Reading the interface between an antibody and a Haloarcula TRAM domain protein

The target is a TRAM domain-containing protein from Haloarcula, and the sequence used may be just one domain of it: MLKQQQRSCERASVVVSPMDDDGRMELRDVEADETYEVVDYIDSELATKLRSLSAGEAVNLELLSGSESGVFGAVRIESSGPSARFQ

The binder is an antibody Fv with a heavy chain (HC) and a light chain (LC), starting as: VH: DVQLQESGPSLVKPSQTLSLTCSVTGDSPTLGHWSWIRKFPGNRLEYMGYVSLMGWTGYNPSLKSRISITRDTSKNQYYLDLNSVTTEDTATYYCANNNRYYWGQGTLVTVSA VL: DIVLTQSPATLSVTPGNSVSLSCRASQSAEEFLHWYQQKSHESPRLLIKYADTTHSGIPSRFSGSGSGTDFTLSINSVETEDFGMYFCQQLFSNDETFGGGTKLEIK

Co-folded model of the target and the binder:
Amino acid sequence: MLKQQQRSCERASVVVSPMDDDGRMELRDVEADETYEVVDYIDSELATKLRSLSAGEAVNLELLSGSESGVFGAVRIESSGPSARFQ
Amino acid sequence: DVQLQESGPSLVKPSQTLSLTCSVTGDSPTLGHWSWIRKFPGNRLEYMGYVSLMGWTGYNPSLKSRISITRDTSKNQYYLDLNSVTTEDTATYYCANNNRYYWGQGTLVTVSA
Amino acid sequence: DIVLTQSPATLSVTPGNSVSLSCRASQSAEEFLHWYQQKSHESPRLLIKYADTTHSGIPSRFSGSGSGTDFTLSINSVETEDFGMYFCQQLFSNDETFGGGTKLEIK
């Protein structure tokens, strides 16, 4: 049986580049001070919510690692940050 | 430049499983969702579901007990399995990418005894 | 499910005239609505994305408007190659749906 490593992480983030036509968006992890990409979304509802975000907006995300370093799929918006936009 | 092409049988008997393949070629990233859509006689379109880069799936509730969409990333191929078909599943089947810029040519599948 | 109702079902027009096609959603889809053209024996072609943004390579005579529940596709000065089926699709909900289509035909 093939095992896949599924590690989720939560990142308090700021949008660097809003979601484009291919569904890619770029964010900065505030704590790590690192830029990362989200390229996949657990469902259309989440993708729709994240598409509404502009550069500079804050969002807390639960993410799963992709096959490439710095590339993620988004699982949910976490409500534990100062932004309550999606709570 | 991206091309999608559906392949599989054009005739399936009732109660069998309809299995189709979407092959993606061209100089394009393999990111995003890949969807299956079908067009019934009479020009009605129905969204069937998708599979994502991470292997996540979402299915039309009317099909969810019968449908499976999978992928093989090493081959850039995306698969549709529809179980227990009836004549009501006769349609032209399309694959398309997430942003709908690219569609396959479509393949007509007839379900008949 | 968000039900999309397209009207009219058939629209007969003389080339050179302008037309508007309607798509009404049973509940808000915000701006998450696409328009497609499909000619006989062809795959759908994306015309308008996100209600009002024309897709690259689509002639400027095509335009989209609306948000929420009422959406319009406009074709200024219809040309003979424009005849065929037109569909709207909402992508707001996980259960994406299509409208029943409008057939644009020569008068």

The site includes an acidic loop around D21 and D22, a loop from V39 to D43, a helix from S44 to S52, and strands bearing L64 and F72 to V75. Binder residues are marked HC or LC and numbered sequentially along each chain; unmarked residues are the target's. Every structure and outcome here is computed, and none has been tested in the laboratory.

The starting design is the current lead, and the first step is HC H33->M/W56->F with LC E30->D/F32->Y. HC H33 grazes D40 and Y41, HC W56 lies against D40 to I42, L64 and G73 to V75, LC E30 has no lasting contact, and LC F32 rests on T48 and R51. Does this version improve on the lead? No, predicted binding is on a par, and the mutations are dropped. HC F56 loses A74 and V75, while HC M33 packs on Y41 and LC Y32 hydrogen-bonds to the T48 backbone. Gains may be offsetting losses.

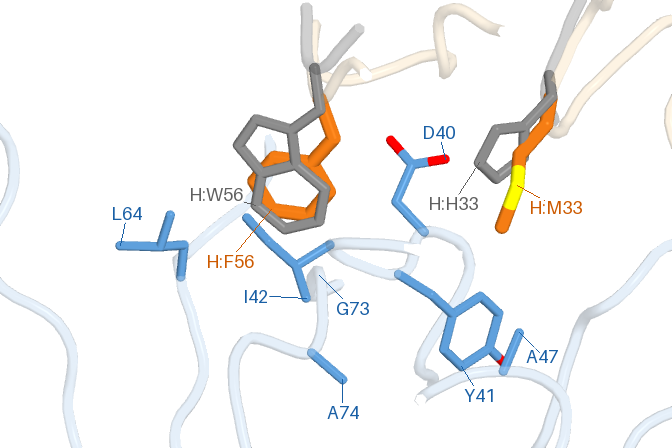
HC W56->F/H33->M near D40, Y41, I42 and L64, with old side chains gray, new ones orange and target residues blue. These views use one predicted model apiece and draw its polar contacts as dashes; the text follows the consensus of the predictions, so the two can differ.

Next is HC N98->Q, where the asparagine only brushes D22. Does the variant lose affinity? No, it is predicted to gain, and becomes the current lead. The longer glutamine reaches A47 on the helix, and HC H33 now hydrogen-bonds to the Y41 backbone, suggesting a better-seated heavy chain.

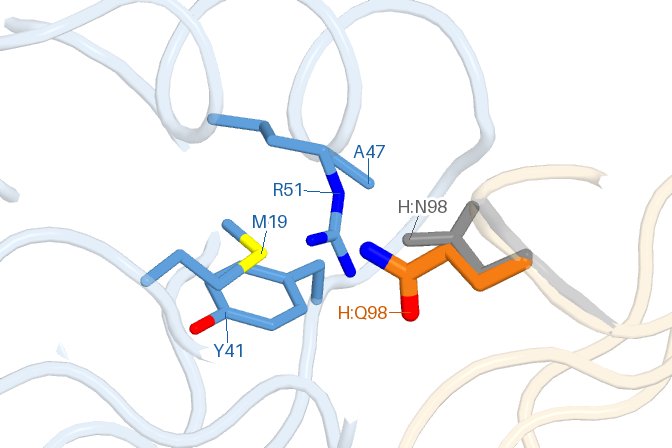
HC N98->Q near Y41, A47 and R51, with the old binder laid onto the new pose.

HC Y50 hydrogen-bonds to the I42 backbone and leans on D43. Does HC Y50->V damage the interface? Yes, predicted binding suffers, and the lead stands. The variant has no reliable pose. Valine lacks both the reach and the hydroxyl that this backbone contact probably requires.

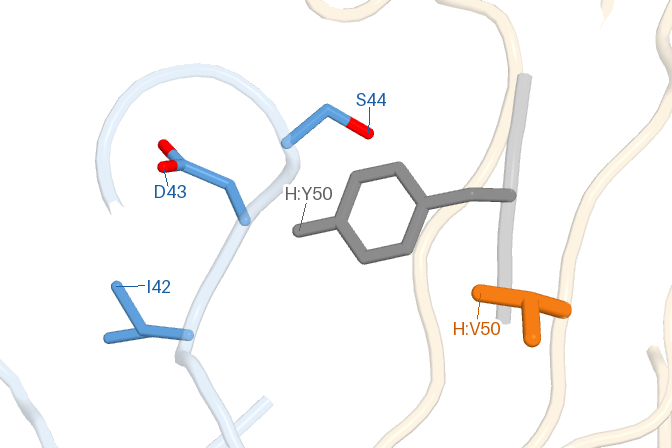
HC Y50->V beside I42, D43 and S44.

Now take HC M54->Y/G55->R/Q98->L with LC F32->R. HC M54 touches G73 and D40, bonding to the latter through its backbone; HC G55 skims D40, HC Q98 meets A47, and LC F32 covers T48 and K49. How does recognition change? It is predicted to worsen greatly, with no trustworthy pose. An arginine beside K49 could be repelled, but no single mutation can be blamed.

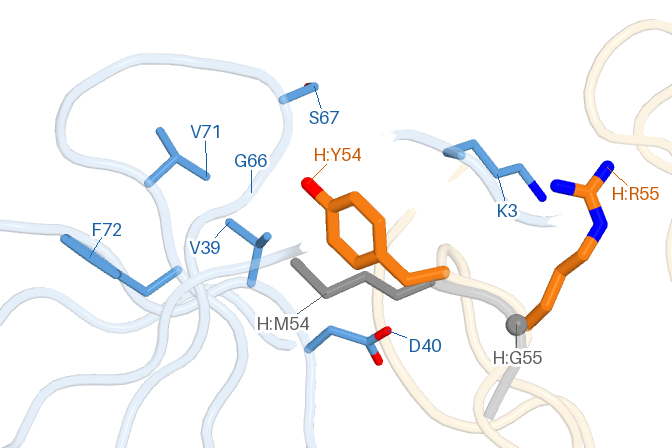
HC M54->Y/G55->R near V39, D40, G66 and F72, with the variant laid onto the earlier pose.

HC N99 sits against R51. What happens to affinity with HC N99->F? Predicted affinity rises, giving a new lead. The ring keeps R51 and adds M19, D21 and G23, probably filling space between the acidic loop and the helix that asparagine leaves open.

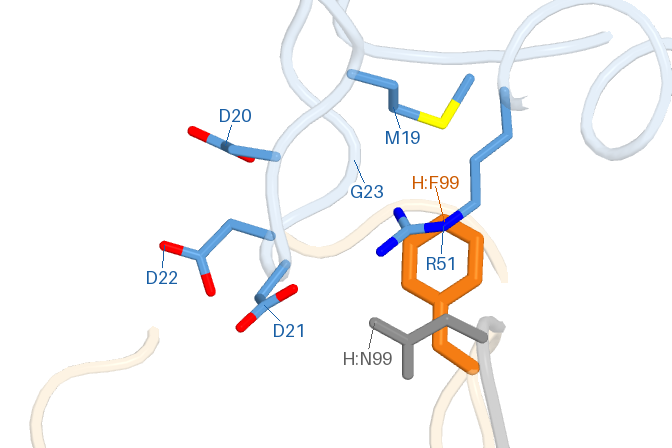
HC N99->F among M19, D21, G23 and R51.

The following step is HC T30->R with LC E31->D/F32->Y. HC T30 is marginally in touch with D22, LC E31 has no steady partner, and LC F32 rests on T48. Where does the variant land relative to the current lead? Far below it in the prediction, with no dependable pose. The modest contacts of the old residues do not explain so large a fall.

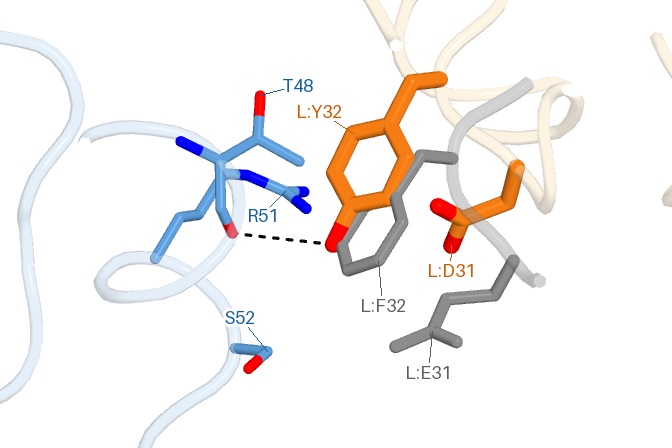
LC F32->Y/E31->D near T48, R51 and S52.

HC H33 hydrogen-bonds to the Y41 backbone and packs against D43. Does HC H33->F improve binding? No, predicted binding declines. Phenylalanine touches Y41, D43 and S44 but has no ring nitrogen for the hydrogen bond, which seems to matter more in this lead than added surface.

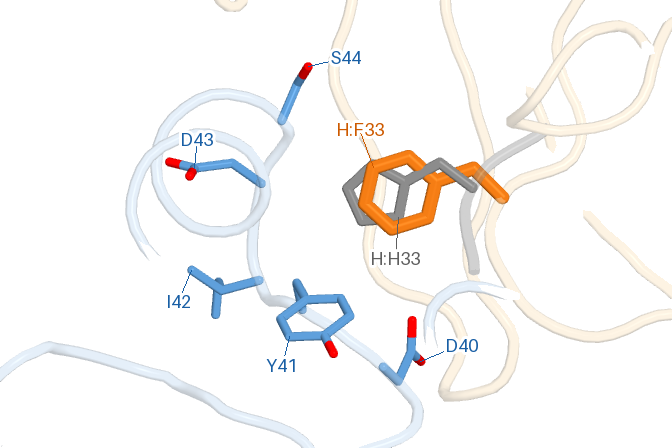
HC H33->F beside Y41, D43 and S44.

Consider HC L31->I/S52->N/L53->V with LC F32->Y. HC L31 lies on D22, HC S52 and the backbone of HC L53 both hydrogen-bond to D40, and LC F32 contacts T48. Does the variant lose affinity? Yes, a great deal in the prediction, and its pose is uncertain. Disturbing the hold on D40 is a plausible cause, though the mutations are not separated.

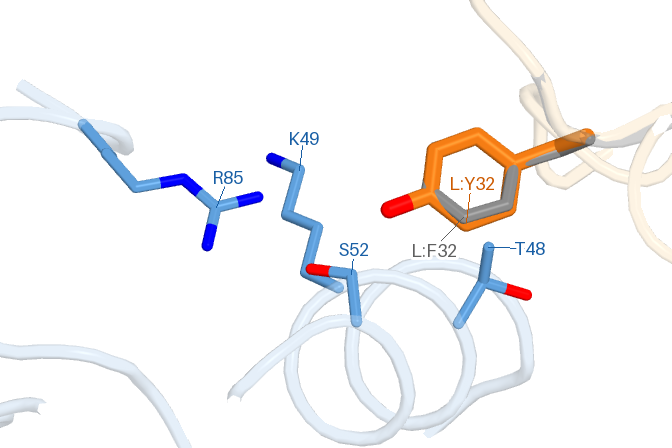
LC F32->Y near T48, K49 and S52, with the variant laid onto the earlier pose.

HC L31->S replaces that same leucine on D22. Does it damage the interface? No, predicted binding holds, though the lead is unchanged. Serine hydrogen-bonds to the D22 backbone and touches R24 and V39, while HC L53 loses its packing on D40. The exchange appears about even.

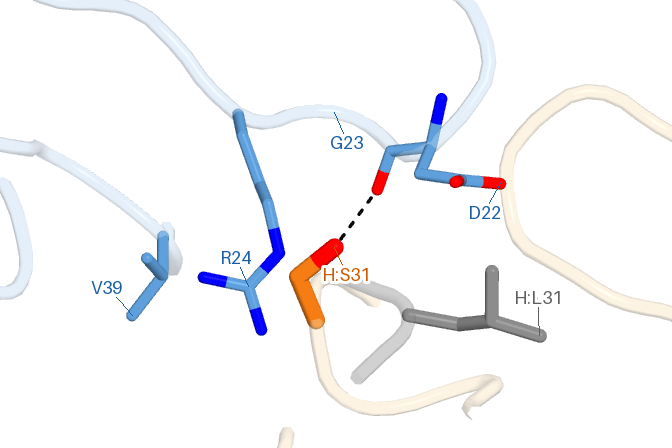
HC L31->S near D22, R24 and V39.

In HC T30->I/G32->T/Y50->N, HC T30 grazes D22, HC G32 grazes D22, V39 and D40, and HC Y50 holds the I42 backbone and D43. How is recognition altered? It worsens in the model. HC T32 packs on V39 and D40 and HC I30 makes only faint contact, while HC N50 falls out of touch. Given the valine result, losing the tyrosine is the likeliest cause.

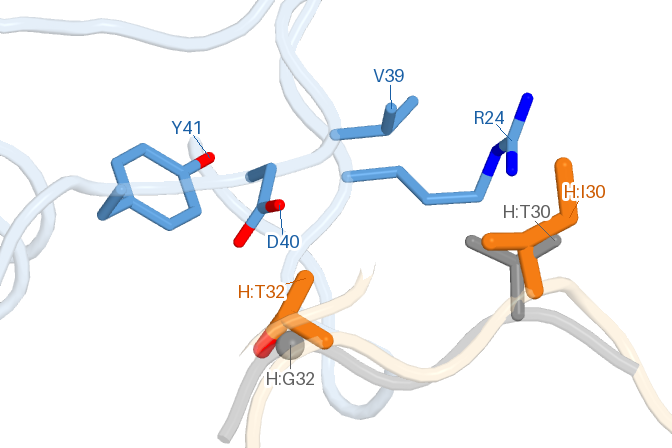
HC G32->T/T30->I near R24, V39 and D40.

LC N94 hydrogen-bonds to D43, E45 and the backbone of S44 and E45. What does LC N94->Q do to affinity? Predicted affinity falls sharply. Glutamine merely skims these residues. The amide is the same, but an extra methylene probably moves it out of register with the start of the helix.

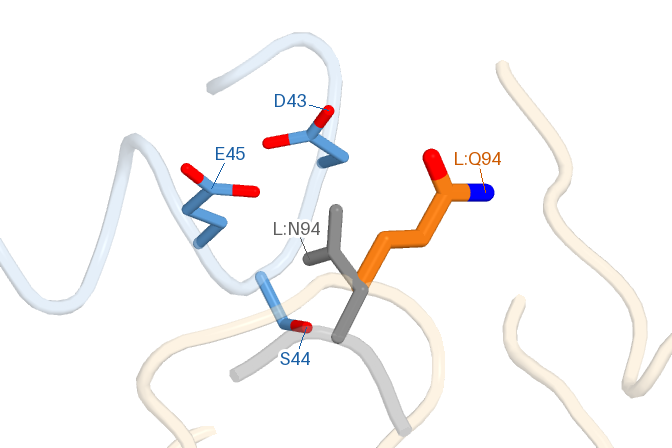
LC N94->Q beside D43, S44 and E45.

LC F92 has only glancing contact with E45. Where does LC F92->L land against the current lead? Far below it, by prediction. Leucine just brushes T48, and LC N94 loses its side-chain bond to E45. These small changes do not account for the size of the drop.

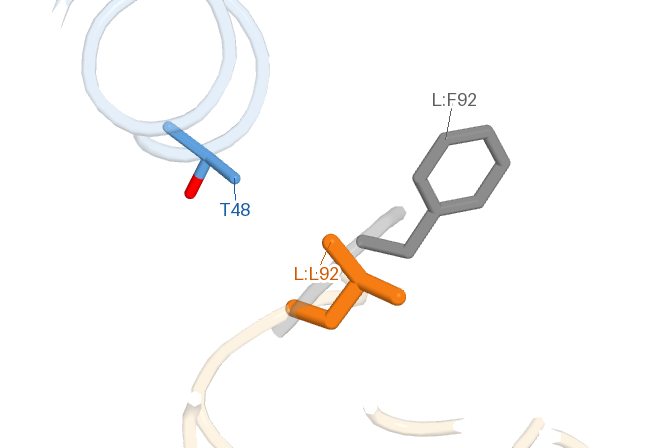
LC F92->L near T48.

Now comes HC N97->L with LC F92->N/E96->R. HC N97 has no stable contact, LC F92 grazes E45, and LC E96 hydrogen-bonds to S44. Is binding better than in the current lead? Yes, predicted binding improves, and all three are carried forward. LC R96 packs on S44 and hydrogen-bonds to T48, while HC L97 stays out of contact and LC N92 skims E45 and K49. A long, positive side chain may suit this helix with its acidic start, but the credit is shared. Evidently LC position 92 need not be aromatic.

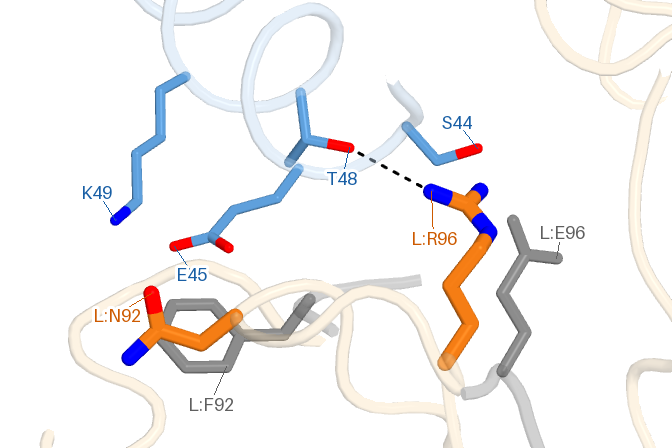
LC E96->R/F92->N near S44, E45, T48 and K49.

The next step is HC T30->R/M54->F with LC F32->Y/S93->G. HC T30 now has no steady contact, HC M54 meets D40 and G73, LC F32 covers T48 and K49, and LC S93 brushes E45. Does the variant lose affinity? No, predicted affinity increases, and this becomes the lead. HC F54 keeps the backbone bond to D40 and spreads onto V39, G66 and F72, the likeliest benefit, though it is not isolated. The LC replacements keep the old contacts, and HC R30 sits near the like-charged R24. HC T30->R and LC F32->Y both appeared in poorer variants, so neither is prohibitive in itself.

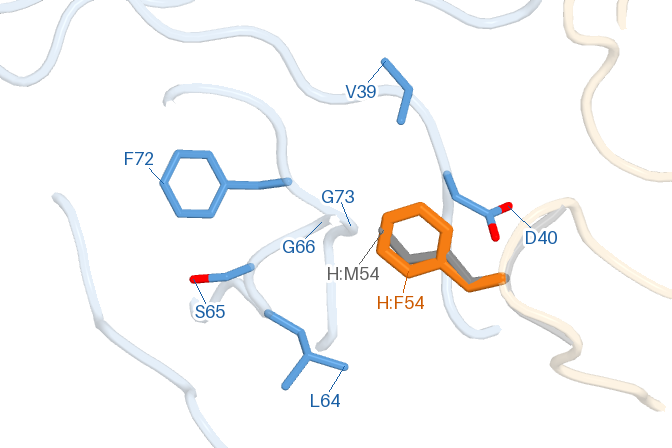
HC M54->F among V39, D40, G66, F72 and G73.

HC W56 spans D40 to I42, L64, G73 and V75. Does HC W56->F alone damage the interface? Yes, predicted binding suffers badly. The smaller ring no longer reaches G73 or V75, and HC H33, HC Y50 and HC L53 lose packing too. The indole probably braces this region; in the first step, companion mutations or the different background may have masked its loss.

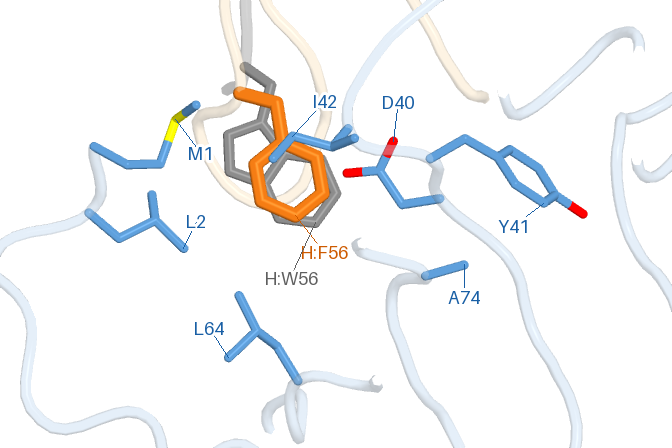
HC W56->F near D40, Y41, I42 and L64.

Take HC L31->S/W56->F with LC L91->Q. HC L31 rests on D22, HC W56 bridges the D40 loop and the strands, and LC L91 packs on T48. How does recognition respond? It is predicted to worsen. HC S31 bonds to the D22 backbone, but HC F56 again misses G73 and V75, and LC Q91 scarcely meets T48. The tryptophan's removal may be enough to explain this.

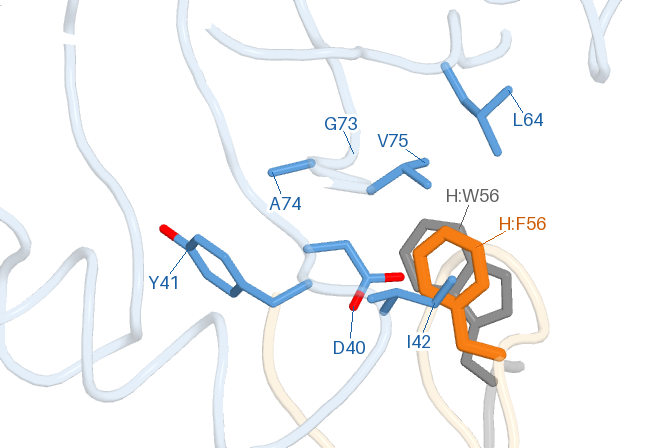
HC W56->F near I42, L64, G73 and V75.

In HC S52->N/L53->Y with LC Y32->T/N94->R, the old HC residues hydrogen-bond to D40, LC Y32 covers T48 and K49, and LC N94 grips D43 to E45. What happens to affinity? It plunges in the prediction, and no credible pose emerges. Both polar anchors are altered at once, so either could be responsible.

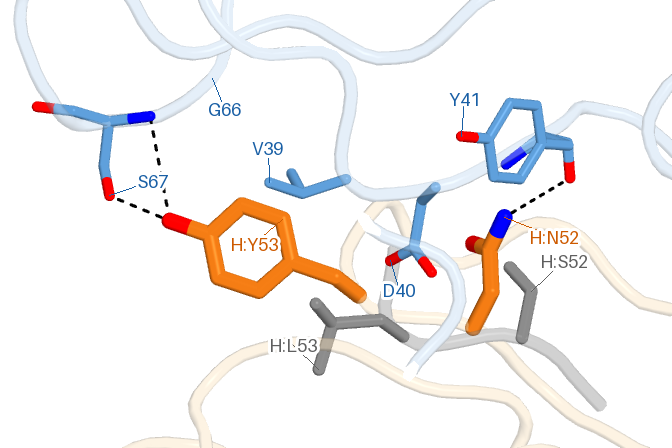
HC L53->Y/S52->N near V39, D40 and G66.

LC L91 packs against T48. Where does LC L91->F land relative to the current lead? Below it in predicted binding. The ring still contacts T48, but LC E31 loses a salt bridge with R85, LC Y32 leaves K49, and HC Y50 loses its packing on D43. The extra bulk may shift its neighbours.

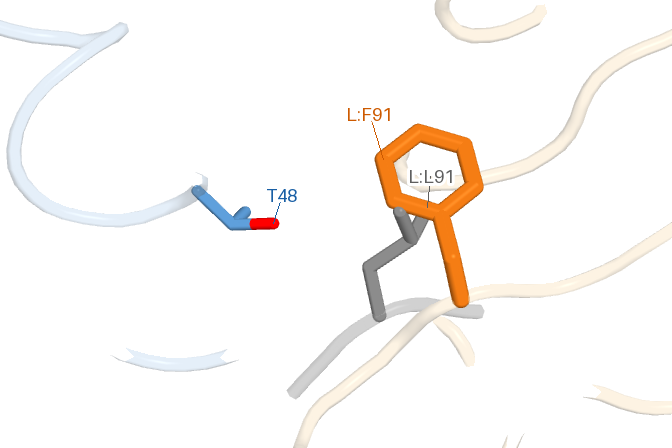
LC L91->F beside T48.

The best design is therefore the current lead, predicted to bind far better than the start and with a confidently modelled interface. It carries HC T30->R/M54->F/N97->L/N98->Q/N99->F and LC F32->Y/F92->N/S93->G/E96->R: VH: DVQLQESGPSLVKPSQTLSLTCSVTGDSPRLGHWSWIRKFPGNRLEYMGYVSLFGWTGYNPSLKSRISITRDTSKNQYYLDLNSVTTEDTATYYCALQFRYYWGQGTLVTVSA VL: DIVLTQSPATLSVTPGNSVSLSCRASQSAEEYLHWYQQKSHESPRLLIKYADTTHSGIPSRFSGSGSGTDFTLSINSVETEDFGMYFCQQLNGNDRTFGGGTKLEIK

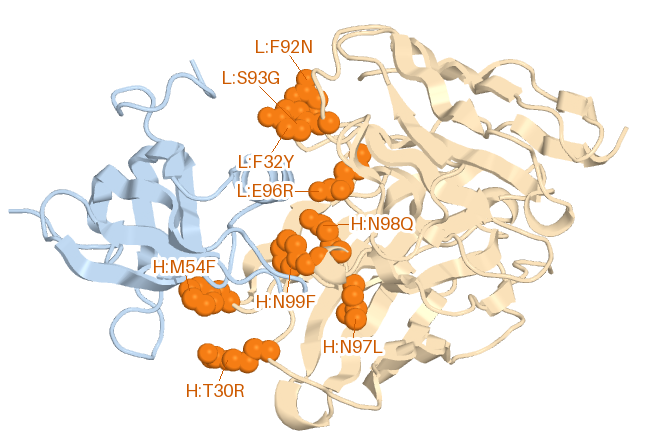
The final complex, with the target pale blue, the binder pale orange and side chains that differ from the start as orange spheres.

The predictions favor a binder that combines well-placed hydrogen bonds with broad aromatic cover. Along D40 to I42, they favor serine at HC 52 and the backbone of HC 53 and 54 for D40, with histidine at HC 33 and tyrosine at HC 50 for the target's backbone. Tryptophan at HC 56 reaches the strands, alongside phenylalanine at HC 54, and phenylalanine at HC 99 fits between the acidic loop and the helix. Glutamine is preferred to asparagine at HC 98.

On the helix, they favor a short amide at LC 94 and leucine at LC 91, with an aromatic ring at LC 32 and arginine at LC 96 supported only in combination with other mutations. They argue against shrinking HC Y50 or HC W56, removing the hydrogen bond of HC H33, lengthening LC N94, enlarging LC L91, or putting leucine at LC 92.